Substitutions in an 82-residue minibinder against a lactose/cellobiose-specific IIB subunit

The target is the PTS system lactose/cellobiose-specific IIB subunit from Holdemania; the sequence shown may be one domain of it.

Target sequence: MIKILICCASGSGTSQLMAITAQKACKSAGVEANVKHCPIAEGKSSARNYDLVLTSPAFIKMFDSAKAAGVNVYPLKNPLSQDEIIAALKAAGYIS

Starting binder, the first reference: SSPLRRRVERLQDRLNRVAEHVESEENLRKLERANGLLWDALIRINLAEANGEEELSEEEQRVIRRMLRTARRLIREIEADQ

Backbone model:
Amino acid sequence: MIKILICCASGSGTSQLMAITAQKACKSAGVEANVKHCPIAEGKSSARNYDLVLTSPAFIKMFDSAKAAGVNVYPLKNPLSQDEIIAALKAAGYIS
Amino acid sequence: SSPLRRRVERLQDRLNRVAEHVESEENLRKLERANGLLWDALIRINLAEANGEEELSEEEQRVIRRMLRTARRLIREIEADQ
Repeated sequence: MIKILICCASGSGTSQLMAITAQKACKSAGVEANVKHCPIAEGKSSARNYDLVLTSPAFIKMFDSAKAAGVNVYPLKNPLSQDEIIAALKAAGYIS
Repeated sequence: SSPLRRRVERLQDRLNRVAEHVESEENLRKLERANGLLWDALIRINLAEANGEEELSEEEQRVIRRMLRTARRLIREIEADQ
């Protein structure tokens, strides 16, 4: 099981849909995952507790220190894109 | 893609460019809010397409345009401060 963090704007109305989308993408790829979300400031401080961080391209550089610590950090342009989530799983080495 | 989706994508590109240089806490909050509005707009467009709709209703288009207006204003404020 991998721990996934989605760092998004504080628009709470969409958080459940993003988590469902990520769970569906992981299930389709044969990956068991626990998905959480939080605002950017909280995500910056807690990123090292996760295996994979997904965030907007606009925020990627804010996770440079987490990346240096070994956290997999990848962009989501469209937060409901299973394809982008699967691409992140591949890039992080969880699937082929 | 729909004209509204293309507008969202153009604003996303603009947001991503301005984000490279944001340093102040106030501008980070504006950046995060603008991104959230653009993500919410994409979610609404994606849901309509998933339901087989080729065009958004007038009400839905109004909601999305309002979200884009606010996001564009936030982006412009960050640009002006840099």

The structures and the binding verdicts below all come from computation; nothing here has been measured in a lab.

1. The first mutant carries Q12→R + L15→I + N46→D, and the calculation strongly disfavors it, so the starting design stays the reference. In the reference, binder Q12 and L15 sit on helix 1, against target K77 and A58, while N46 on helix 2 hydrogen-bonds target N78 and packs on L80. R12 keeps the hydrogen bond to the K77 backbone but not the packing, I15 loses its steady contact with A58, and D46 keeps only the N78 bond. The binder's D13 also loses its salt bridge with K77. The overall loss of contact fits the verdict, but three changes arrive together and none can be blamed alone.

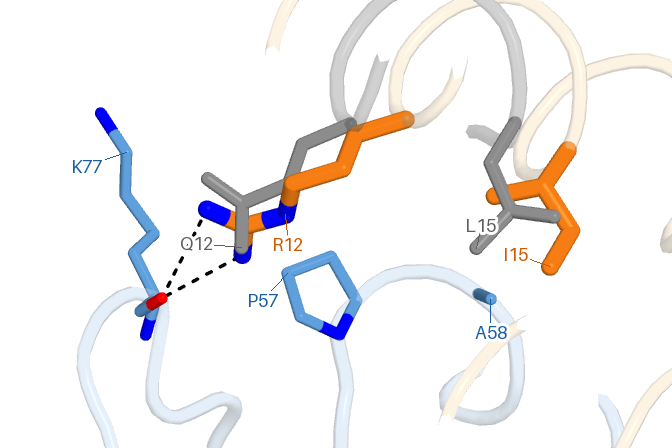
Close-up of Q12→R and L15→I, with the old side chains in gray, the new ones in orange and target residues P57, A58 and K77 in blue. Throughout, dashed lines are the polar contacts of just the one model drawn; a bond that most other predictions lack is treated as absent in the text.

2. Next is L15→W alone, predicted to bind much more weakly; the reference is unchanged. L15 faces the target from helix 1, where its nonpolar side chain packs on A58, a small residue at the start of a target helix. With tryptophan there, the model no longer settles on a trustworthy placement, so no new contacts can be read. A likely reason is size: the indole is far bulkier than leucine and may not fit in the space beside A58.

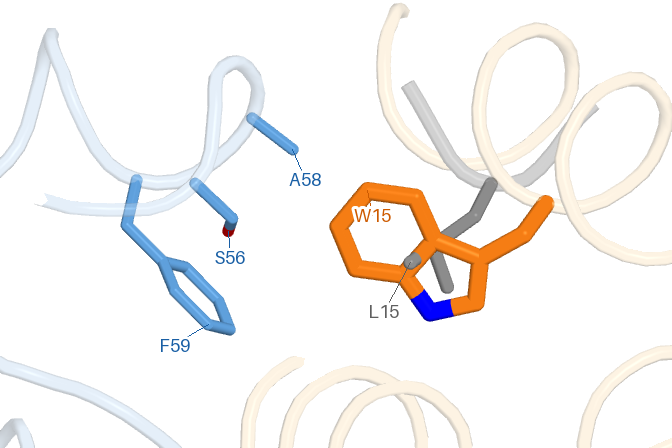
Close-up of L15→W, with target residues S56, A58 and F59.

3. N35→T, in the middle of helix 2, comes out far behind in the prediction and is not kept. N35 hydrogen-bonds target S56 and packs on the aromatic ring of F59. T35 still packs on F59 but loses the bond to S56. Elsewhere, binder L42 gains packing on target N78, while Q12 and D13 lose their packing and salt bridge with K77. Threonine is shorter than asparagine, but the contacts alone don't show which of these losses matters, or why the drop is so large.

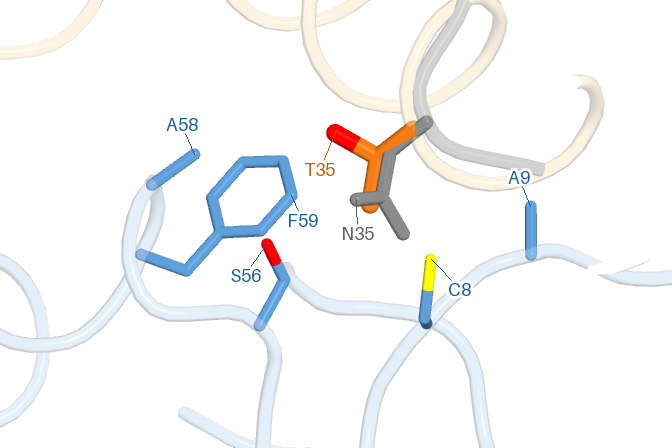
Close-up of N35→T, with target residues C8, A9, S56, A58 and F59.

4. L31→N, also on helix 2, is much less likely to bind, by the model, so the reference holds. L31 packs on target F59, a greasy contact between two nonpolar side chains. The mutant has no reliable predicted placement, so whatever N31 might touch is unknown. The probable problem is polarity: asparagine offers an amide where the ring of F59 had a hydrocarbon partner.

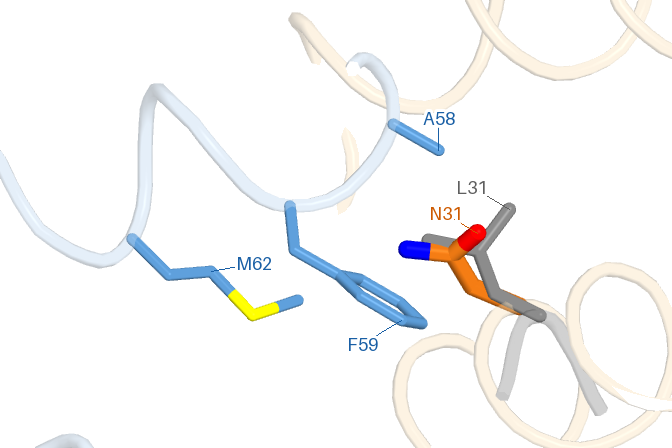
Close-up of L31→N, with target residues A58, F59 and M62.

5. This mutant returns to position 35 with N35→L, and it too is predicted to bind far more weakly. The reference stays put. Asparagine's hydrogen bond to target S56 cannot be made by leucine, which might have been expected to compensate by packing on F59. Instead the model gives no dependable arrangement of the two proteins. With no contacts to compare, the cause stays open; all that can be said is that neither threonine nor leucine replaces N35 in this reference.

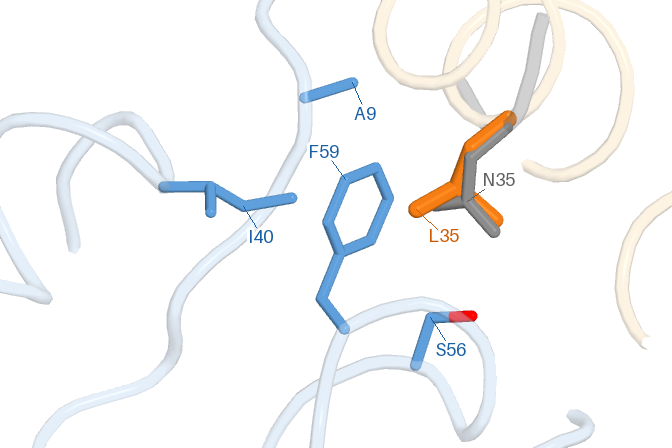
Close-up of N35→L, with target residues A9, I40, S56 and F59.

6. R5→K + N16→M + E32→Q leaves predicted binding essentially unchanged, and the reference is retained. R5, on helix 1, makes at most a marginal contact with target N78, and K5 makes none that lasts. M16 swaps N16's hydrogen bond to the A58 backbone for packing on P57 and A58. On helix 2, Q32 keeps E32's hydrogen bond to the I40 backbone and its packing on I40, adds P39, and gives up A9 and F59. The D13 salt bridge with K77 disappears as well. Gains and losses seem to balance, though the individual effects cannot be separated.

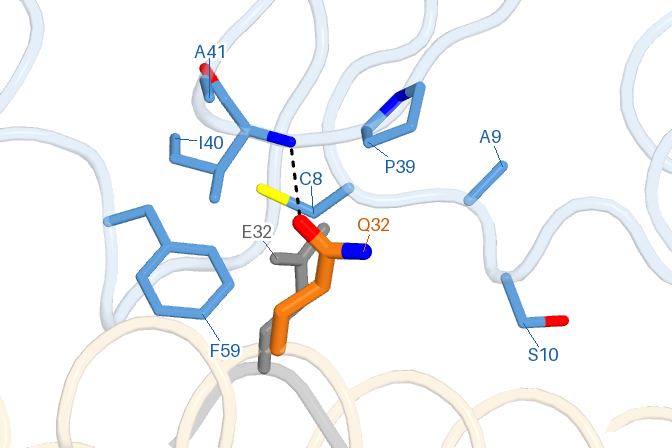
Close-up of E32→Q, with target residues C8, A9, S10, P39, I40, A41 and F59.

7. W39→Y is favored by the calculation, and the mutant becomes the new reference. Position 39 sits on helix 2 over a mixed patch of the target. W39 packs on C8, M18, T55, S56, L76 and P79. Y39 keeps C8, M18, S56 and P79, adds T14, and hydrogen-bonds the L76 backbone. Tyrosine remains aromatic but carries a hydroxyl, which plausibly suits a site that is part greasy and part polar. The gain comes even though Q12 and D13 lose their contacts with K77, so those contacts do not appear essential.

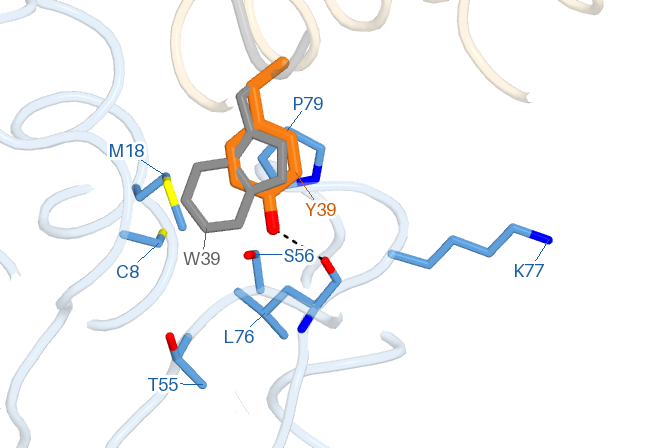
Close-up of W39→Y, with target residues C8, M18, T55, S56, L76, K77 and P79.

8. With Y39 in place, E58→P is predicted to weaken binding, and the reference does not change. E58 lies near the start of helix 3 and has no steady contact with the target; neither does P58. Some contacts shift at a distance: N35 bonds S56 and I43 packs on T14, while L28 loses A41 and E32 loses its packing on C8 and its bond to the A9 backbone. Proline can disturb a helix, depending on where it falls, so an effect through the binder's own fold is possible, but the contacts do not demonstrate it.

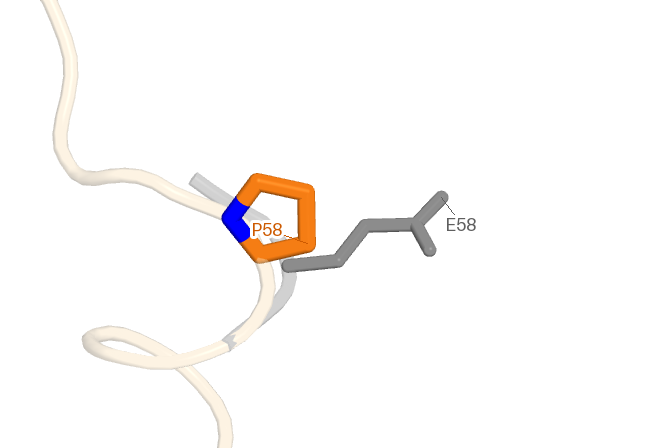
Close-up of E58→P, where no target residue is near enough to be drawn.

9. E32→I, tried alone, makes no real difference to the prediction, so the reference is kept. E32 now reaches several target residues, with hydrogen bonds to the backbones of A9, S10 and I40 and packing around them. I32 gives up all those bonds and packs on I40 and F59 only. Meanwhile Q12, N35 and D40 gain hydrogen bonds to the K77 backbone, S56 and T14, while N16 and L28 lose some packing. A nonpolar side chain suits I40 and F59, which may offset the lost polar contacts.

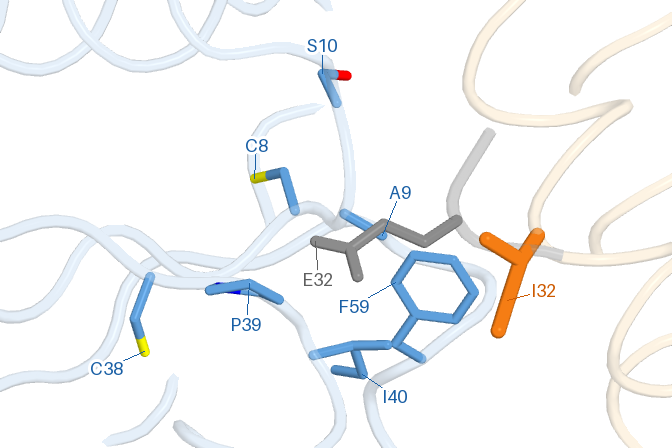
Close-up of E32→I, with target residues C8, A9, S10, C38, P39, I40 and F59.

10. L15→F + E20→K + I43→L falls far behind the reference, which remains in place. In the reference, L15 packs on A58, E20 on helix 1 forms a salt bridge with target K61, and I43 on helix 2 packs on P79 and L80. The mutant has no dependable pose, so none of the new side chains can be assigned contacts. E20→K puts a positive charge where a negative one had paired with a lysine, a clear electrostatic liability, but the trial does not separate it from the other two substitutions.

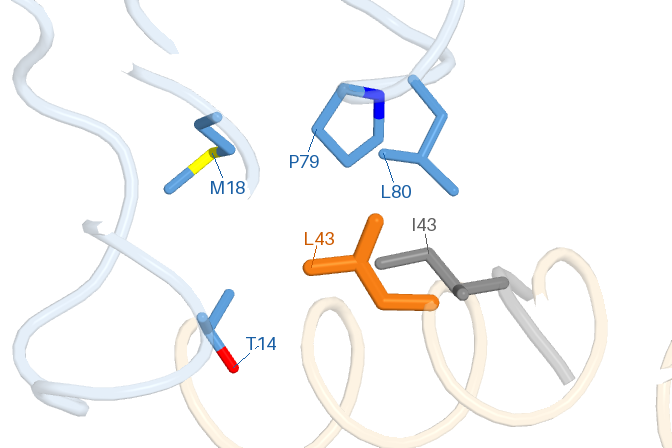
Close-up of I43→L, with target residues T14, M18, P79 and L80.

11. Another triple, N16→D + E20→Q + Y39→R, is also much less likely to bind, by the model. The reference carries on. Three working contacts are altered at once: N16's hydrogen bond to the A58 backbone, E20's salt bridge with K61, and Y39's packing on C8, T14, M18, S56 and P79. No confident arrangement emerges for the mutant. Arginine lacks tyrosine's aromatic ring and brings a charge to a largely uncharged patch, which may contribute, but the share of each substitution is unknown.

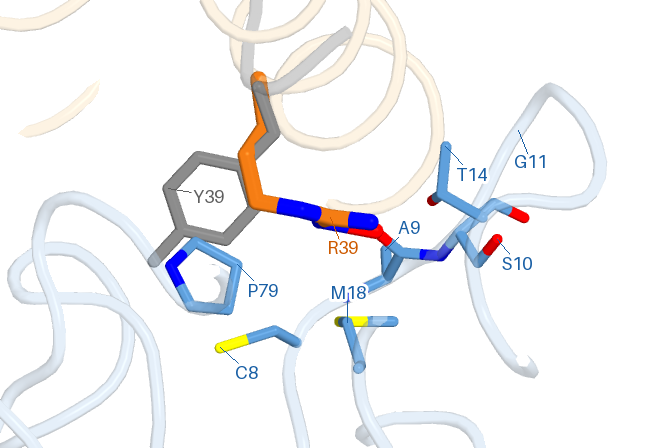
Close-up of Y39→R, with target residues C8, A9, S10, G11, T14, M18 and P79.

12. L15→A alone is strongly disfavored by the calculation, and the reference stands. Here the contacts can be read: A15 no longer touches the target steadily, whereas L15 packs on A58. Packing by N16 on A58 and by L28 on I40 and A41 is lost too. New hydrogen bonds from Q12, N35 and D40 do not rescue the prediction. Alanine is probably too short to fill the space leucine occupies, just as tryptophan may be too large for it.

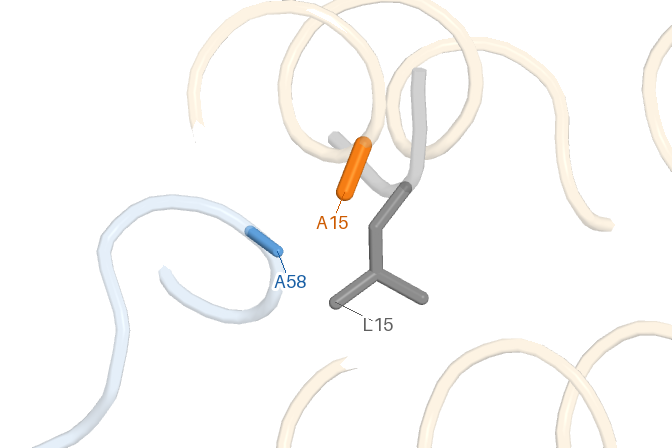
Close-up of L15→A, with target residue A58.

13. N16→S + E32→I + N35→V comes out ahead in the prediction, and all three substitutions pass into the new reference. S16 makes only slight contact with P57 and A58, where N16 packed and hydrogen-bonded. I32 packs on A9, I40 and F59. V35 loses N35's hydrogen bond to the C8 backbone but keeps its packing on F59. Y39 gains a bond to the S56 backbone, and D40 one to T14. More nonpolar surface around F59 may help, but E32→I alone was neutral and the other two were never tested alone, so the credit belongs to the set.

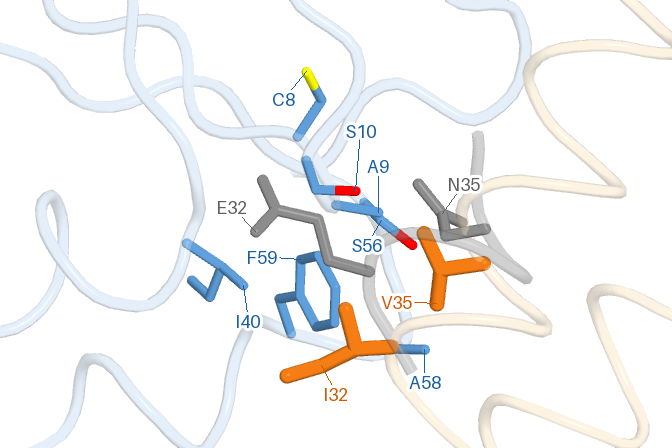
Close-up of E32→I and N35→V, with target residues C8, A9, S10, I40, S56, A58 and F59.

14. From this reference, V35→Y is predicted to bind much more weakly and is dropped. V35 is a compact nonpolar side chain resting on target F59. Tyrosine could in principle meet that ring with its own, yet the model finds no trustworthy pose. The simplest inference is bulk: tyrosine is much larger than valine, and the space near F59 may not admit it.

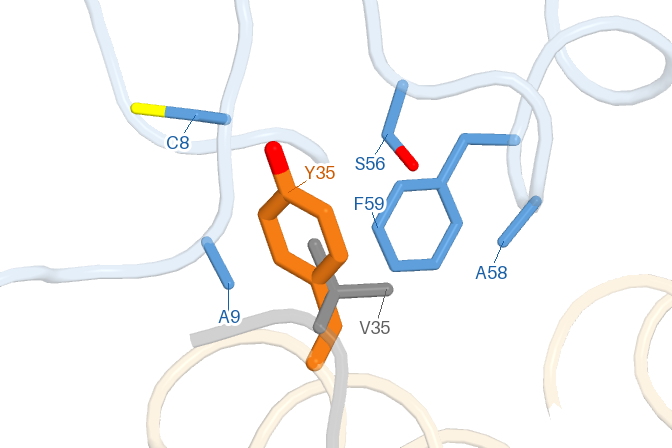
Close-up of V35→Y, with target residues C8, A9, S56, A58 and F59.

15. D13→K + Y39→H + D40→L lands far behind the reference, which is unchanged. D13 is only marginally in contact with K77, but lysine there would set like charges near each other. Y39 packs on T14, M18, S56 and P79 and hydrogen-bonds the S56 and L76 backbones; D40 bonds T14, which leucine's side chain cannot do. The mutant's placement is unreliable, so these are possible causes, not separable ones.

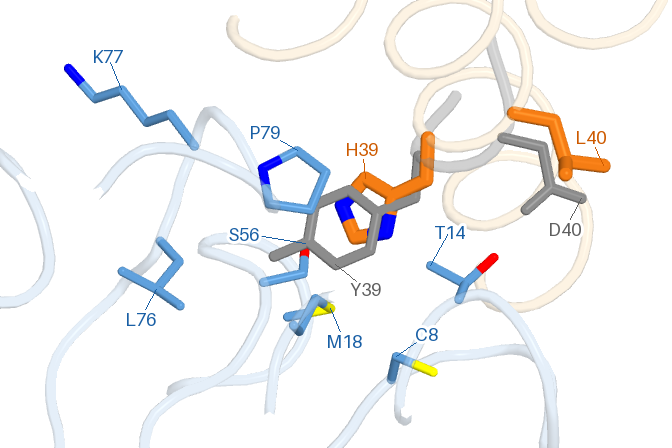
Close-up of Y39→H and D40→L, with target residues C8, T14, M18, S56, L76, K77 and P79.

16. L15→I, now on its own, is less likely to bind, by the model, and the reference keeps its leucine. I15 has only a faint contact with A58, where L15 packs properly, and Y39 loses its packing on T14. Isoleucine is as nonpolar as leucine and the same size, so the difference probably lies in its branching, which changes the side chain's shape.

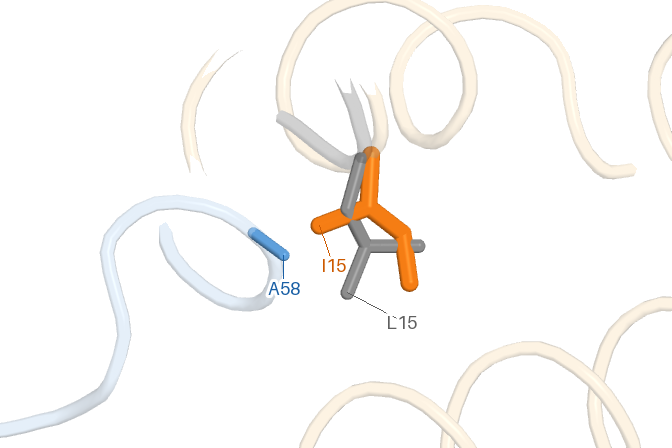
Close-up of L15→I, with target residue A58.

17. N46→T, toward the end of helix 2, is level with the reference in the prediction and is not carried forward. T46 keeps both of N46's contacts, the hydrogen bond to target N78 and the packing on L80. L47 gains packing on L80, while Y39 loses T14. Threonine is also polar and uncharged, which may be why it serves equally well here.

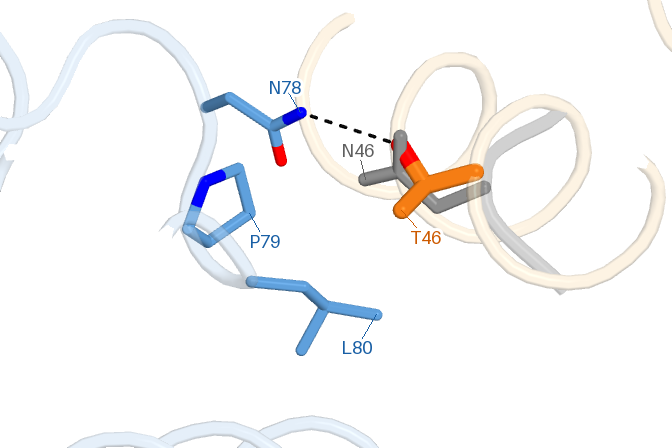
Close-up of N46→T, with target residues N78, P79 and L80.

The best design overall is therefore the mutant from paragraph 13, which carries N16→S, E32→I, N35→V and W39→Y and is predicted to bind far more tightly than the starting design.

Final binder: SSPLRRRVERLQDRLSRVAEHVESEENLRKLIRAVGLLYDALIRINLAEANGEEELSEEEQRVIRRMLRTARRLIREIEADQ

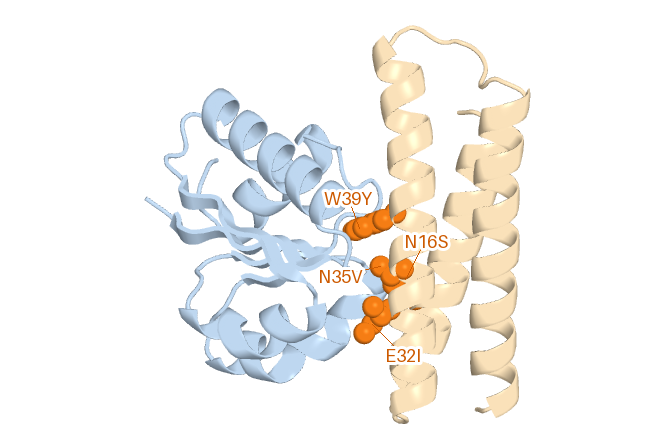
The whole final complex, with the target in pale blue, the binder in pale orange and the side chains that differ from the start as orange spheres.

What this target wants from a binder, as far as the predictions go, is a well-fitted helix 2 supported by one key leucine on helix 1. That leucine is L15, against target A58: alanine, isoleucine and tryptophan each lose ground there alone, and phenylalanine appears only in a failed triple. Both size and shape seem to matter.

Around target F59, the predictions favor compact nonpolar side chains. V35 belongs to the best set, while threonine and leucine fail in the W39 background and tyrosine fails in the final one. Position 32 is tolerant, with isoleucine matching glutamate when tested alone. L31 should stay nonpolar, judging by the one asparagine tried, in the starting design.

Position 39 favors tyrosine, which combines packing on M18 and P79 with hydrogen bonds to the target backbone. Arginine and histidine appear there only in failed groups, so the case against them is suggestive. At the far end of helix 2, position 46 wants a small, polar, uncharged residue that can bond N78 and pack on L80; asparagine and threonine do equally well. D40, bonded to T14, and I43, packed on T14, P79 and L80, are best left alone, though neither was tested singly.

Things to avoid are large side chains at 15 or 35, a polar one at 31, and proline at 58, even though that residue never touches the target. Placing positive charge near target K61 or K77 is a sensible worry on chemical grounds, but here it was only tried alongside other substitutions.